Mutating a nanobody against a DUF2147 domain-containing protein

Target, a DUF2147 domain-containing protein from Beijerinckiaceae (possibly one domain of it): MNHLTAAAAAIIAALSSPSVASPAGEWRIADGTANVAIRSCGANFCGYVSWAKDSDMIGKPVLISMKPNGDVWAGSIVNARDGQKYIGRMSLRGEQVLKVEGCVLGGMICGGQQWSRLK

Starting nanobody, numbered sequentially along the chain: EVQLVESGGGLVKPGGSLRLSCAASGFTIEDGMNFWFRQAPGKEREFVSAIDPKRSTQYADSVKGRFTISRDNAKNSLYLQMNSLRAEDTAVYYCVTILPFIFFSEDYWGQGTLVTVSS

Modelled complex:
């Protein structure tokens, strides 16, 4: 009786230690027209277009200095076409989905996407 | 392809009301940051109102309490109810959507609809 409880506790302990998934990796944006590679940049994360239907976009920065703050990373998002910066936030929804938000008007008006992990 | 088509402009007397409509096609309007801008003759474009996917709203101080932005997701449409109109509200009104960000945080603009407030 009590030995089964101890074995279940060990299994629970192994299951109860989930690592926080990293935003690092390669991500497919919502409409499928580009991928973004996210890598560490100092203590933060940075993101660059790794592939795009419009090849002129490849290599451009789109996430700048995404600083950890609890379950969210916050920094700047850049429109790769015109260089316009937005207040940026991202968070993981499980290991395979990244919610990415850009805001204008001092953070009062926000819009976002969900990206799918490729790697 | 993304399109925004405004309608509902016209001539109205001071104190009157108009409702502007903006029909969106090629995307889901509720996914974007949606705006009304206006441009009076000889002036630069100015912000009027905004609504985001979470229905957070903002208004220019000059229109607060008189104008109301709204969105009908089922009709894929954005509206601007304009009450207590004044001569200084005379302008071409533009429906604008920013689909969040990256190189596709593009400003999509409608053709504009003319509002004339005149005795």
């Amino acid at each position: 009786m009590n030995h089964l409880t101890a074995a279940a506790a060990a299994i629970i302990a192994a299951l109860s230690s989930p690592s926080v998934a990293s935003p690092a990796g390669e991500w497919r944006i919502a409409d499928g027209t580009a991928n973004v590679a996210i890598r560490s940049c100092g203590a933060n994360f940075c993101g660059y277009v790794s592939w795009a239907k419009d090849s002129d976009m490849i290599g451009k920065p789109v996430l700048i200095s995404m600083k950890p703050n609890g379950d969210v990373w916050a920094g700047s998002i850049v429109n790769a076409r015109d260089g316009q910066k937005y207040i940026g936030r991202m968070s993981l929804r499980g290991e395979q989905v990244l919610k990415v938000e850009g805001c204008v008007l001092g953070g009062m008006i926000c819009g976002g996407q969900q990206w799918s992990r490729l790697k | 392809e993304v399109q925004l088509v405004e309608s509902g402009g016209g001539l109205v007397k001071p104190g009157g009301s108009l409702r502007l409509s903006c029909a969106a096609s090629g995307f889901t309007i509720e996914d974007g940051m949606n705006f009304w801008f206006r441009q009076a003759p000889g002036k630069e474009r100015e912000f009027v109102s905004a609504i985001d996917p979470k229905r957070s709203t903002q208004y220019a101080d000059s229109v607060k309490g008189r104008f109301t932005i709204s969105r009908d997701n089922a009709k894929n449409s954005l509206y601007l109810q304009m009450n207590s109109l004044r001569a200084e509200d005379t302008a071409v009104y533009y429906c604008v959507t920013i689909l969040p960000f990256i190189f596709f945080s593009e400003d999509y603009w409608g053709q504009g609809t003319l509002v004339t407030v005149s005795s």

All structures, and all gains or losses in binding, were computed rather than measured.

1. With the starting nanobody as the baseline, Met33 in CDR1 was changed to Arg and Phe101 in CDR3 to Tyr. Met33 had rested on target Ile109, Cys110 and Gly111, and Phe101 on target Ile77, Val100, Glu101 and Gly102. The variant was far inferior by the score. No reliable binding pose emerged, perhaps because a charge and a hydroxyl were costly to bury against these largely nonpolar patches.

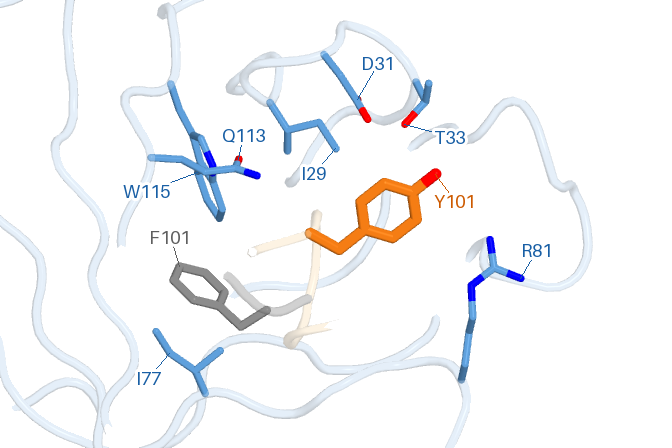
Phe101 to Tyr, overlaid on the baseline pose near target Ile77 and Trp115, with the old side chain gray, the new one orange and target residues blue. Here and below, any dashes link polar atoms that lie close in one sampled model; only those that persist from model to model count as bonds in the text.

2. In CDR3, Pro100 to Phe was paired with Phe104 to Leu. The proline had lain against target Gly111 and Gly112, and Phe104 against target Ile29. The modelled interface improved, and both mutations entered the baseline. Phe100 kept the glycine contacts, added target Ile77, Tyr86, Glu101 and Gly102, and made a backbone hydrogen bond to target Gln113, while Leu104 only grazed target Asn79 and Arg81. The new ring took over much of the patch where binder Phe101 had been. It plausibly covered this surface better than proline could, though neither mutation was tested alone.

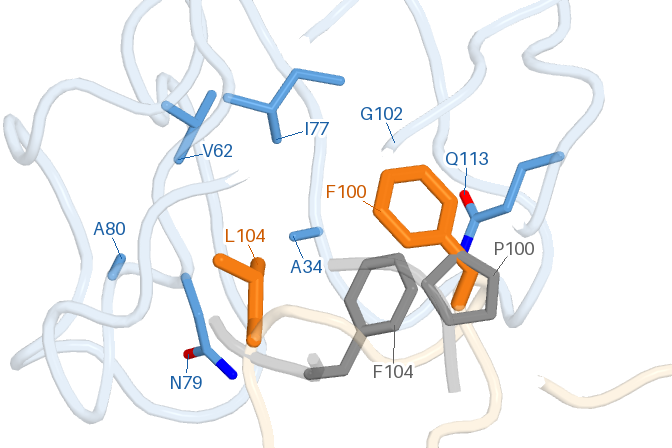
Pro100 to Phe and Phe104 to Leu, with target Ile77, Asn79, Gly102 and Gln113.

3. Each CDR received a mutation: Phe35 to Tyr, Ser56 to Asn and Leu104 to Lys. Phe35 had packed against target Val104, Ser56 had hydrogen-bonded to the backbone of target Met108, and Leu104 had brushed target Asn79 and Arg81. The predicted effect was strongly negative. The complex could not be modelled with confidence, so a disturbed hydrogen bond and repulsion between lysine and Arg81 were only possibilities.

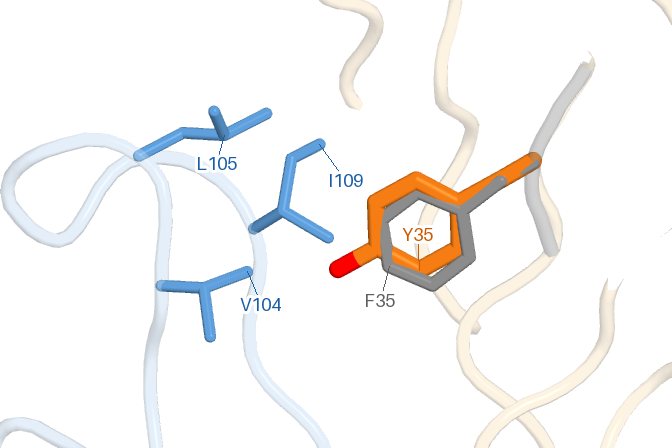
Phe35 to Tyr, overlaid on the baseline pose beside target Val104, Leu105 and Ile109.

4. Phe35 to Ile replaced the CDR1 ring on target Val104, while Leu104 to Asp changed the CDR3 residue skimming target Asn79 and Arg81. This variant was expected to be a much weaker binder. Asp104 formed a salt bridge with Arg81, but Ile35 had no stable contact. Binder Gln58 also lost target Leu105, and binder Phe103 traded target Val62 for Met57. The new charge pair apparently could not make up for the lost nonpolar packing.

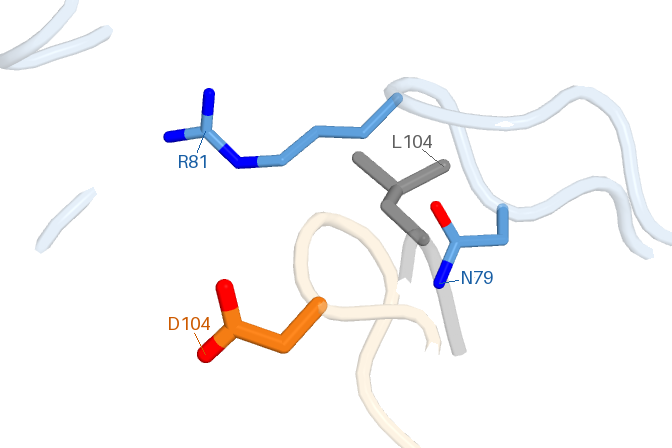
Leu104 to Asp with target Asn79 and Arg81, the baseline overlaid on the variant's pose.

5. Ala50 to Ile and Gln58 to His in CDR2 came with Phe103 to Tyr in CDR3. On the target, Ala50 had touched Ile109, Gln58 had covered Leu105, Met108 and Ile109, and Phe103 had met Ile29 and Val62. The modelled interface deteriorated sharply, leaving no dependable pose. Isoleucine may have been too bulky for the alanine's place, but its effect could not be separated from the others.

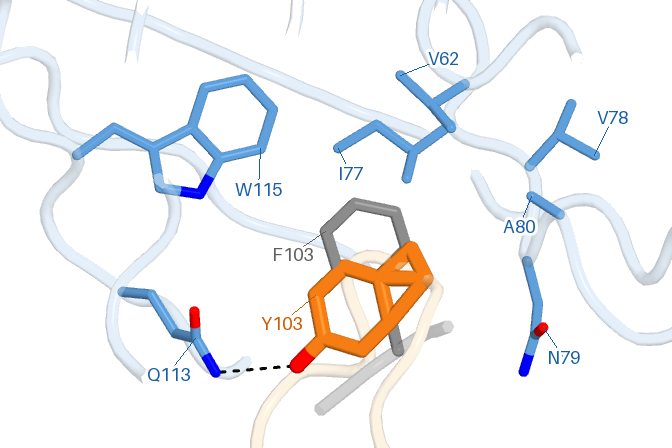
Phe103 to Tyr, with target Val62, Ile77, Ala80 and Trp115.

6. Asp52 in CDR2 and Ile102 in CDR3 were both changed to Tyr. Asp52 had leaned on target Ile109 and hydrogen-bonded to the backbone of target Cys110, whereas Ile102 had scarcely reached target Gln113. By the score, the result was far inferior. Its placement was uncertain, but a large ring would probably struggle to reproduce the short aspartate's bond to the backbone.

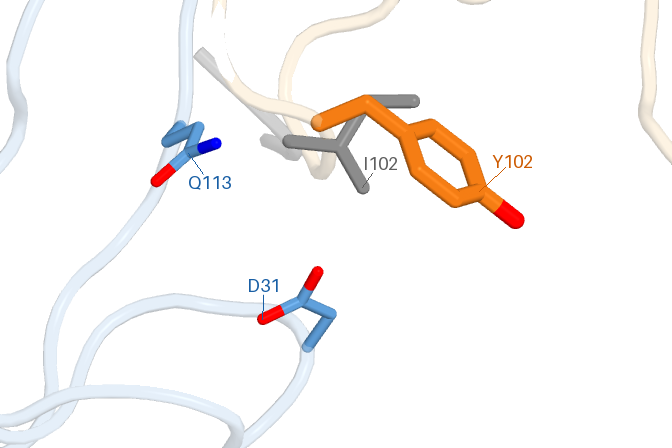
Ile102 to Tyr, overlaid on the baseline pose near target Asp31 and Gln113.

7. This variant combined Asp52 to Trp, Ser56 to Phe and Phe103 to Gln. The two CDR2 residues had bonded to the target backbone at Cys110 and Met108, and Phe103 had sat on target Ile29 and Val62. Much weaker binding was predicted, with no trustworthy geometry. Putting rings at small polar positions and an amide at a nonpolar one likely mismatched both parts of the site.

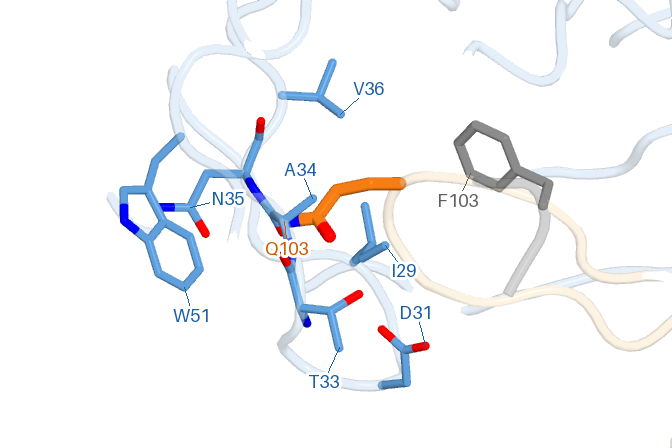
Phe103 to Gln, overlaid on the baseline pose near target Ile29, Ala34 and Trp51.

8. Gln58 to Tyr in CDR2 accompanied Phe101 to Val and Phe103 to Tyr in CDR3. Gln58 had spanned target Leu105, Met108 and Ile109, Phe101 had lightly touched target Asp31 and Gln113, and Phe103 had contacted target Ile29 and Val62. The predicted effect was large and negative. Without a credible pose, no contacts could explain it.

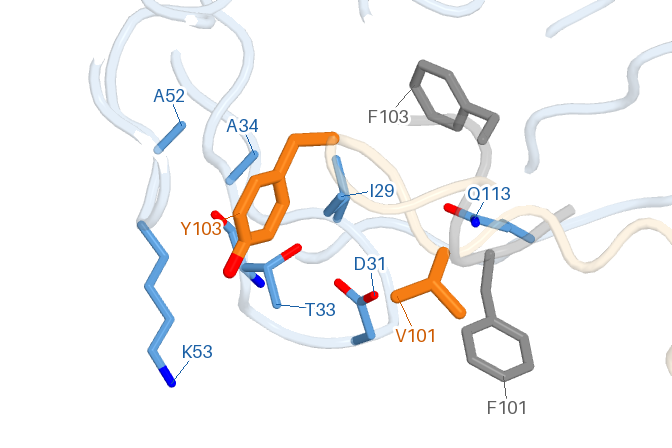
Phe103 to Tyr and Phe101 to Val, overlaid on the baseline pose near target Ile29, Asp31 and Gln113.

9. Ser56 to Met and Gln58 to Trp altered the serine bonded to target Met108 and the glutamine lying across target Leu105, Met108 and Ile109. The modelled interface deteriorated badly, and the nanobody had no well-defined placement. Changes in CDR2 alone were thus enough to do harm, presumably through loss of the serine hydroxyl, added bulk or both.

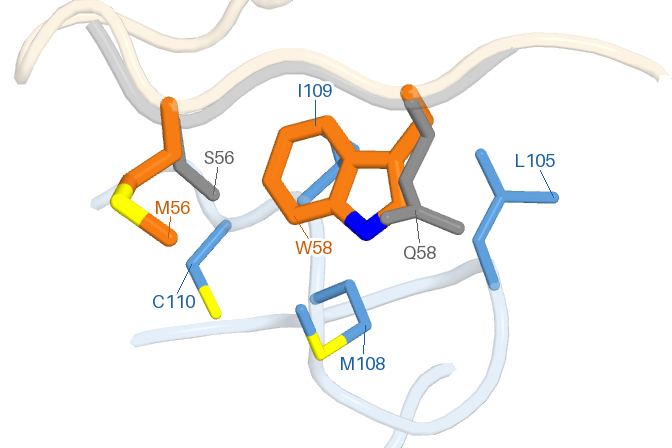
Gln58 to Trp and Ser56 to Met, overlaid on the baseline pose beside target Leu105, Met108 and Ile109.

10. Asp52 to Met was tried with Phe101 to Ser. The CDR2 aspartate had engaged target Ile109 and Cys110, and the CDR3 ring had just reached target Asp31 and Gln113. The variant was greatly inferior by the score and gave no reliable complex. Methionine could offer packing but not the carboxylate's hydrogen bonding, which was one plausible cause.

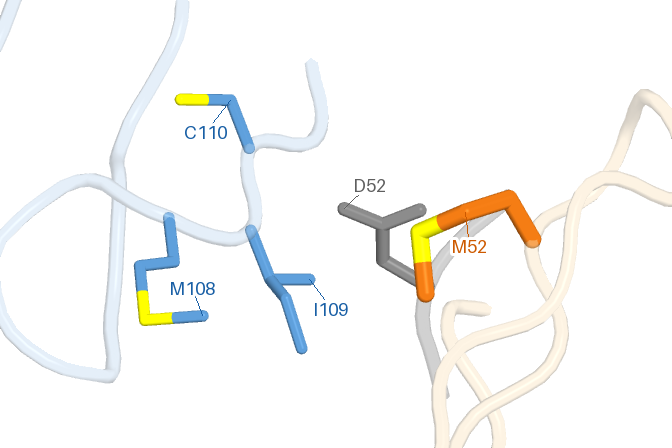
Asp52 to Met, with target Met108, Ile109 and Cys110.

11. Asp52 to Pro changed the CDR2 partner of target Ile109 and Cys110, and Leu104 to Gly the CDR3 residue loosely touching target Asn79 and Arg81. A far weaker binder was expected, and its orientation was unresolved. Besides removing the carboxylate, the pair may have distorted the loops, since proline restricts a backbone and glycine loosens it.

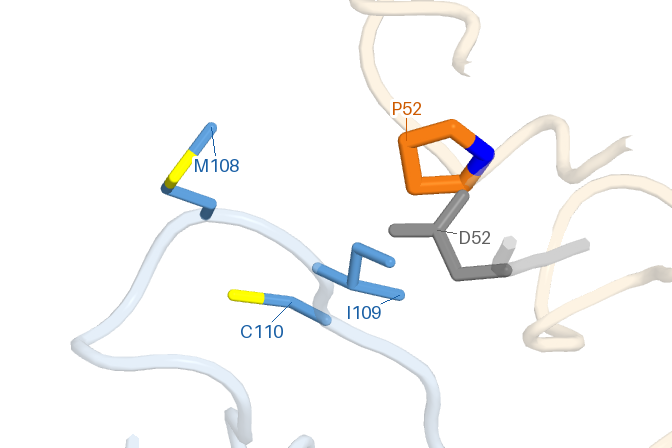
Asp52 to Pro, with target Met108, Ile109 and Cys110.

12. Met33 to Asp in CDR1 was combined with Phe103 to Leu in CDR3. Met33 had nestled against target Tyr86, Ile109, Cys110 and Gly111, and Phe103 against target Ile29 and Val62. The predicted effect was severely negative, with no convincing pose. As in variant 1, a charge at position 33 may have suited its surroundings poorly, although the smaller residue at 103 could also have mattered.

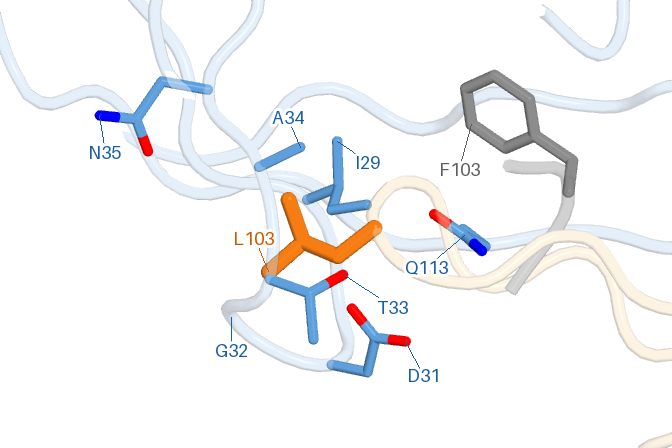
Phe103 to Leu, overlaid on the baseline pose near target Ile29, Asp31 and Ala34.

13. Within CDR3, Phe101 to Ile was paired with Phe103 to Tyr. Phe101 had made glancing contact with target Asp31 and Gln113, and Phe103 had rested on target Ile29 and Val62. The predicted effect was about neutral, and the baseline was kept. Ile101 retained the same light contacts, while Tyr103 moved to target Ala34, Met57 and Ala80, forming a backbone-to-backbone hydrogen bond with Ala80. The new contacts seemed to balance those lost, suggesting that Tyr103 alone did not account for variants 5 and 8.

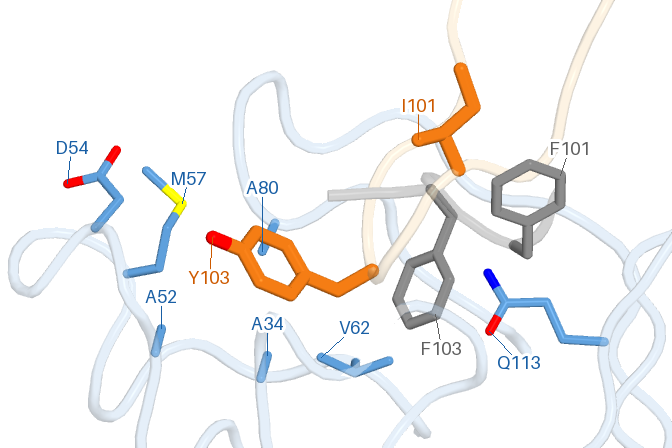
Phe103 to Tyr and Phe101 to Ile, with target Ala34, Met57, Ala80 and Gln113.

14. CDR3 received Phe100 to Lys, Phe101 to Arg and Leu104 to His. Phe100 had covered the target patch around Ile77, Tyr86 and Gly112, while Phe101 had brushed target Asp31 and Gln113, and Leu104 target Asn79 and Arg81. The modelled interface deteriorated greatly, and no pose could be trusted. Exchanging a well-packed ring for a charge was a likely contributor.

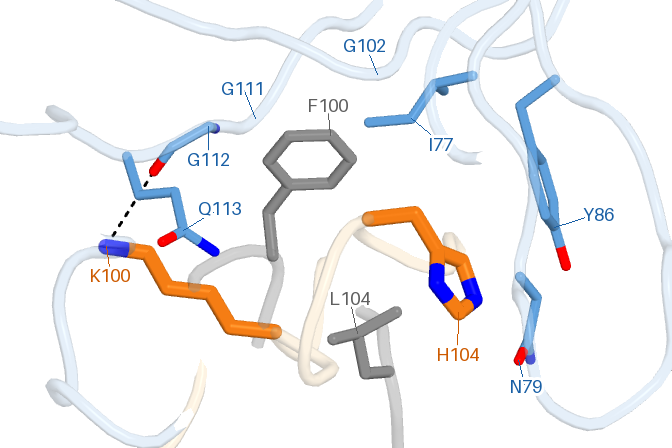
Phe100 to Lys and Leu104 to His, with target Ile77, Asn79, Tyr86 and Gly112.

15. Asp52 to Ile in CDR2 came with Phe101 to Arg and Leu104 to Glu in CDR3. Asp52 had bonded to target Cys110, and the other two had lain at the edges of target Asp31 and Arg81, respectively. This was far inferior by the score. The new charges looked complementary, but no dependable structure supported salt bridges, and losing the Asp52 bond may have outweighed any attraction.

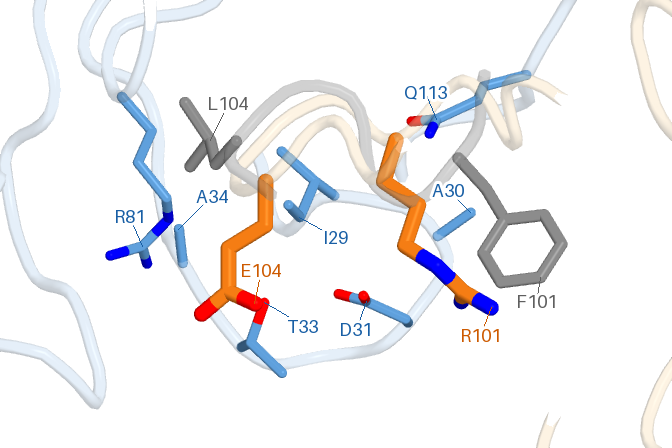
Leu104 to Glu and Phe101 to Arg, overlaid on the baseline pose near target Asp31, Arg81 and Gln113.

16. Met33 to Ile in CDR1 joined Phe100 to Leu and Leu104 to His in CDR3. Met33 and Phe100 had shared target Tyr86 and Gly111 among their contacts, and Leu104 had skimmed target Asn79 and Arg81. The variant was expected to bind much more weakly. Ile33 lost Tyr86, and Leu100 kept the backbone bond to target Gln113 but lost target Ile77, Glu101 and Gly112. His104 gained a backbone hydrogen bond to target Asn79 as binder Ser105 lost its own. Reduced packing, with no net gain in hydrogen bonding, was a reasonable explanation.

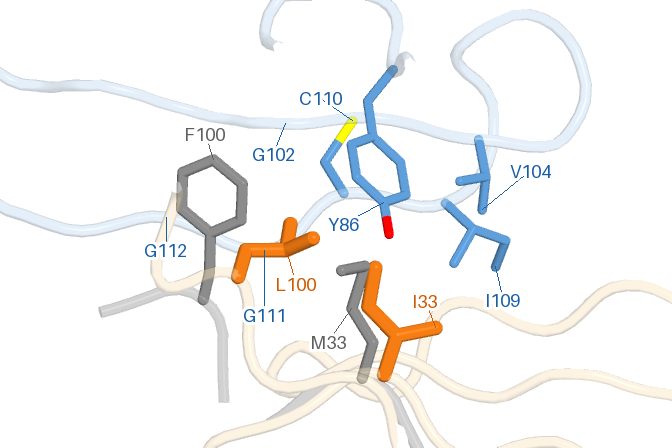
Phe100 to Leu and Met33 to Ile, with target Tyr86, Gly102, Ile109 and Gly111.

17. CDR3 received Ile102 to Gly, Ser105 to Leu and Glu106 to Thr. Ile102 had grazed target Gln113, Ser105 had made a backbone hydrogen bond to target Asn79, and Glu106 had lacked any persistent contact. The predicted effect was strongly positive, and all three mutations entered the baseline. Binder Gly102 formed a backbone hydrogen bond to Gln113, binder Leu105 kept the Asn79 bond while packing against target Tyr86 and Gly102, and Thr106 lightly touched Asn79 and Tyr86. Binder Phe35, Pro53 and Phe103 gained target Ile109, Gly111 and Met57, respectively, although Phe100 gave up target Tyr86, Gly102 and Gly111. Glycine may have let the loop resettle while leucine took over part of the ring's patch, but the individual contributions were not isolated.

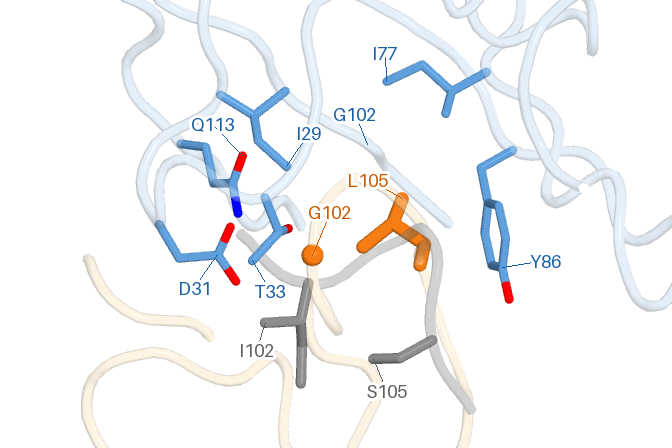
Ile102 to Gly and Ser105 to Leu, with target Ile77, Tyr86, Gly102 and Gln113.

18. Met33 to Ile in CDR1 was paired with Phe103 to Tyr in CDR3. Met33 had contacted target Ile109, Cys110 and Gly111, and Phe103 had sat among target Ile29, Ala34, Val49, Met57 and Val62. The modelled interface deteriorated sharply, so the baseline stood. Ile33 kept the same partners, but Tyr103 shifted to target Thr33, Asp54 and Arg81, with a backbone hydrogen bond to target Asp31. Binder Ser56 and Gly102 lost their hydrogen bonds and Phe35 lost Ile109, although Phe100 and Leu104 gained contacts. The hydroxyl, tolerated in variant 13, may have fitted poorly once the ring occupied a fuller hydrophobic cluster. Ile33, also present in variant 16, could have contributed too.

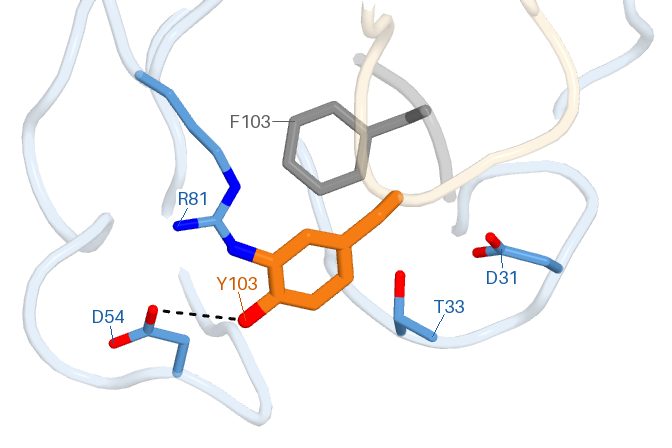
Phe103 to Tyr with target Asp31, Thr33, Asp54 and Arg81, the baseline overlaid on the variant's pose.

The best design was variant 17, carrying Pro100 to Phe, Ile102 to Gly, Phe104 to Leu, Ser105 to Leu and Glu106 to Thr. It was far superior to the start by the score, and its interface was predicted with confidence.

Final sequence: EVQLVESGGGLVKPGGSLRLSCAASGFTIEDGMNFWFRQAPGKEREFVSAIDPKRSTQYADSVKGRFTISRDNAKNSLYLQMNSLRAEDTAVYYCVTILFFGFLLTDYWGQGTLVTVSS

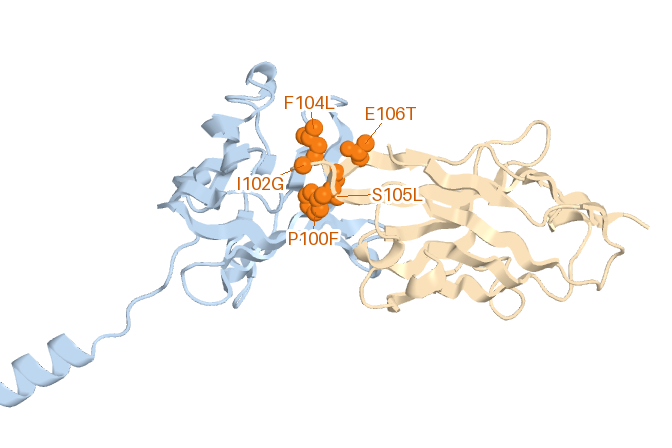
The whole final complex, with the target pale blue, the binder pale orange and side chains that differ from the start as orange spheres.

Along the target stretch from Val104 to Gly111, the predictions favored the binder's original residues. Met33, Phe35, framework Phe47, Ala50 and Pro53 supplied nonpolar packing, Gln58 lay across the surface, and the short polar side chains of Asp52 and Ser56 bonded to the target backbone. In CDR3, they favored a ring at 100, glycine at 102 beside target Gln113, phenylalanine at 103 in the hydrophobic cluster around target Ile29 and Met57, and leucines at 104 and 105 against target Met57 and Tyr86, respectively.

They disfavored variants that put a charge at binder position 33 or 100, replaced Phe35 or Asp52, or enlarged CDR2 side chains, and a salt bridge to target Arg81 did not rescue a variant that lost packing. Because every variant carried several mutations, these preferences were inferred from combinations and remained less certain for any single position.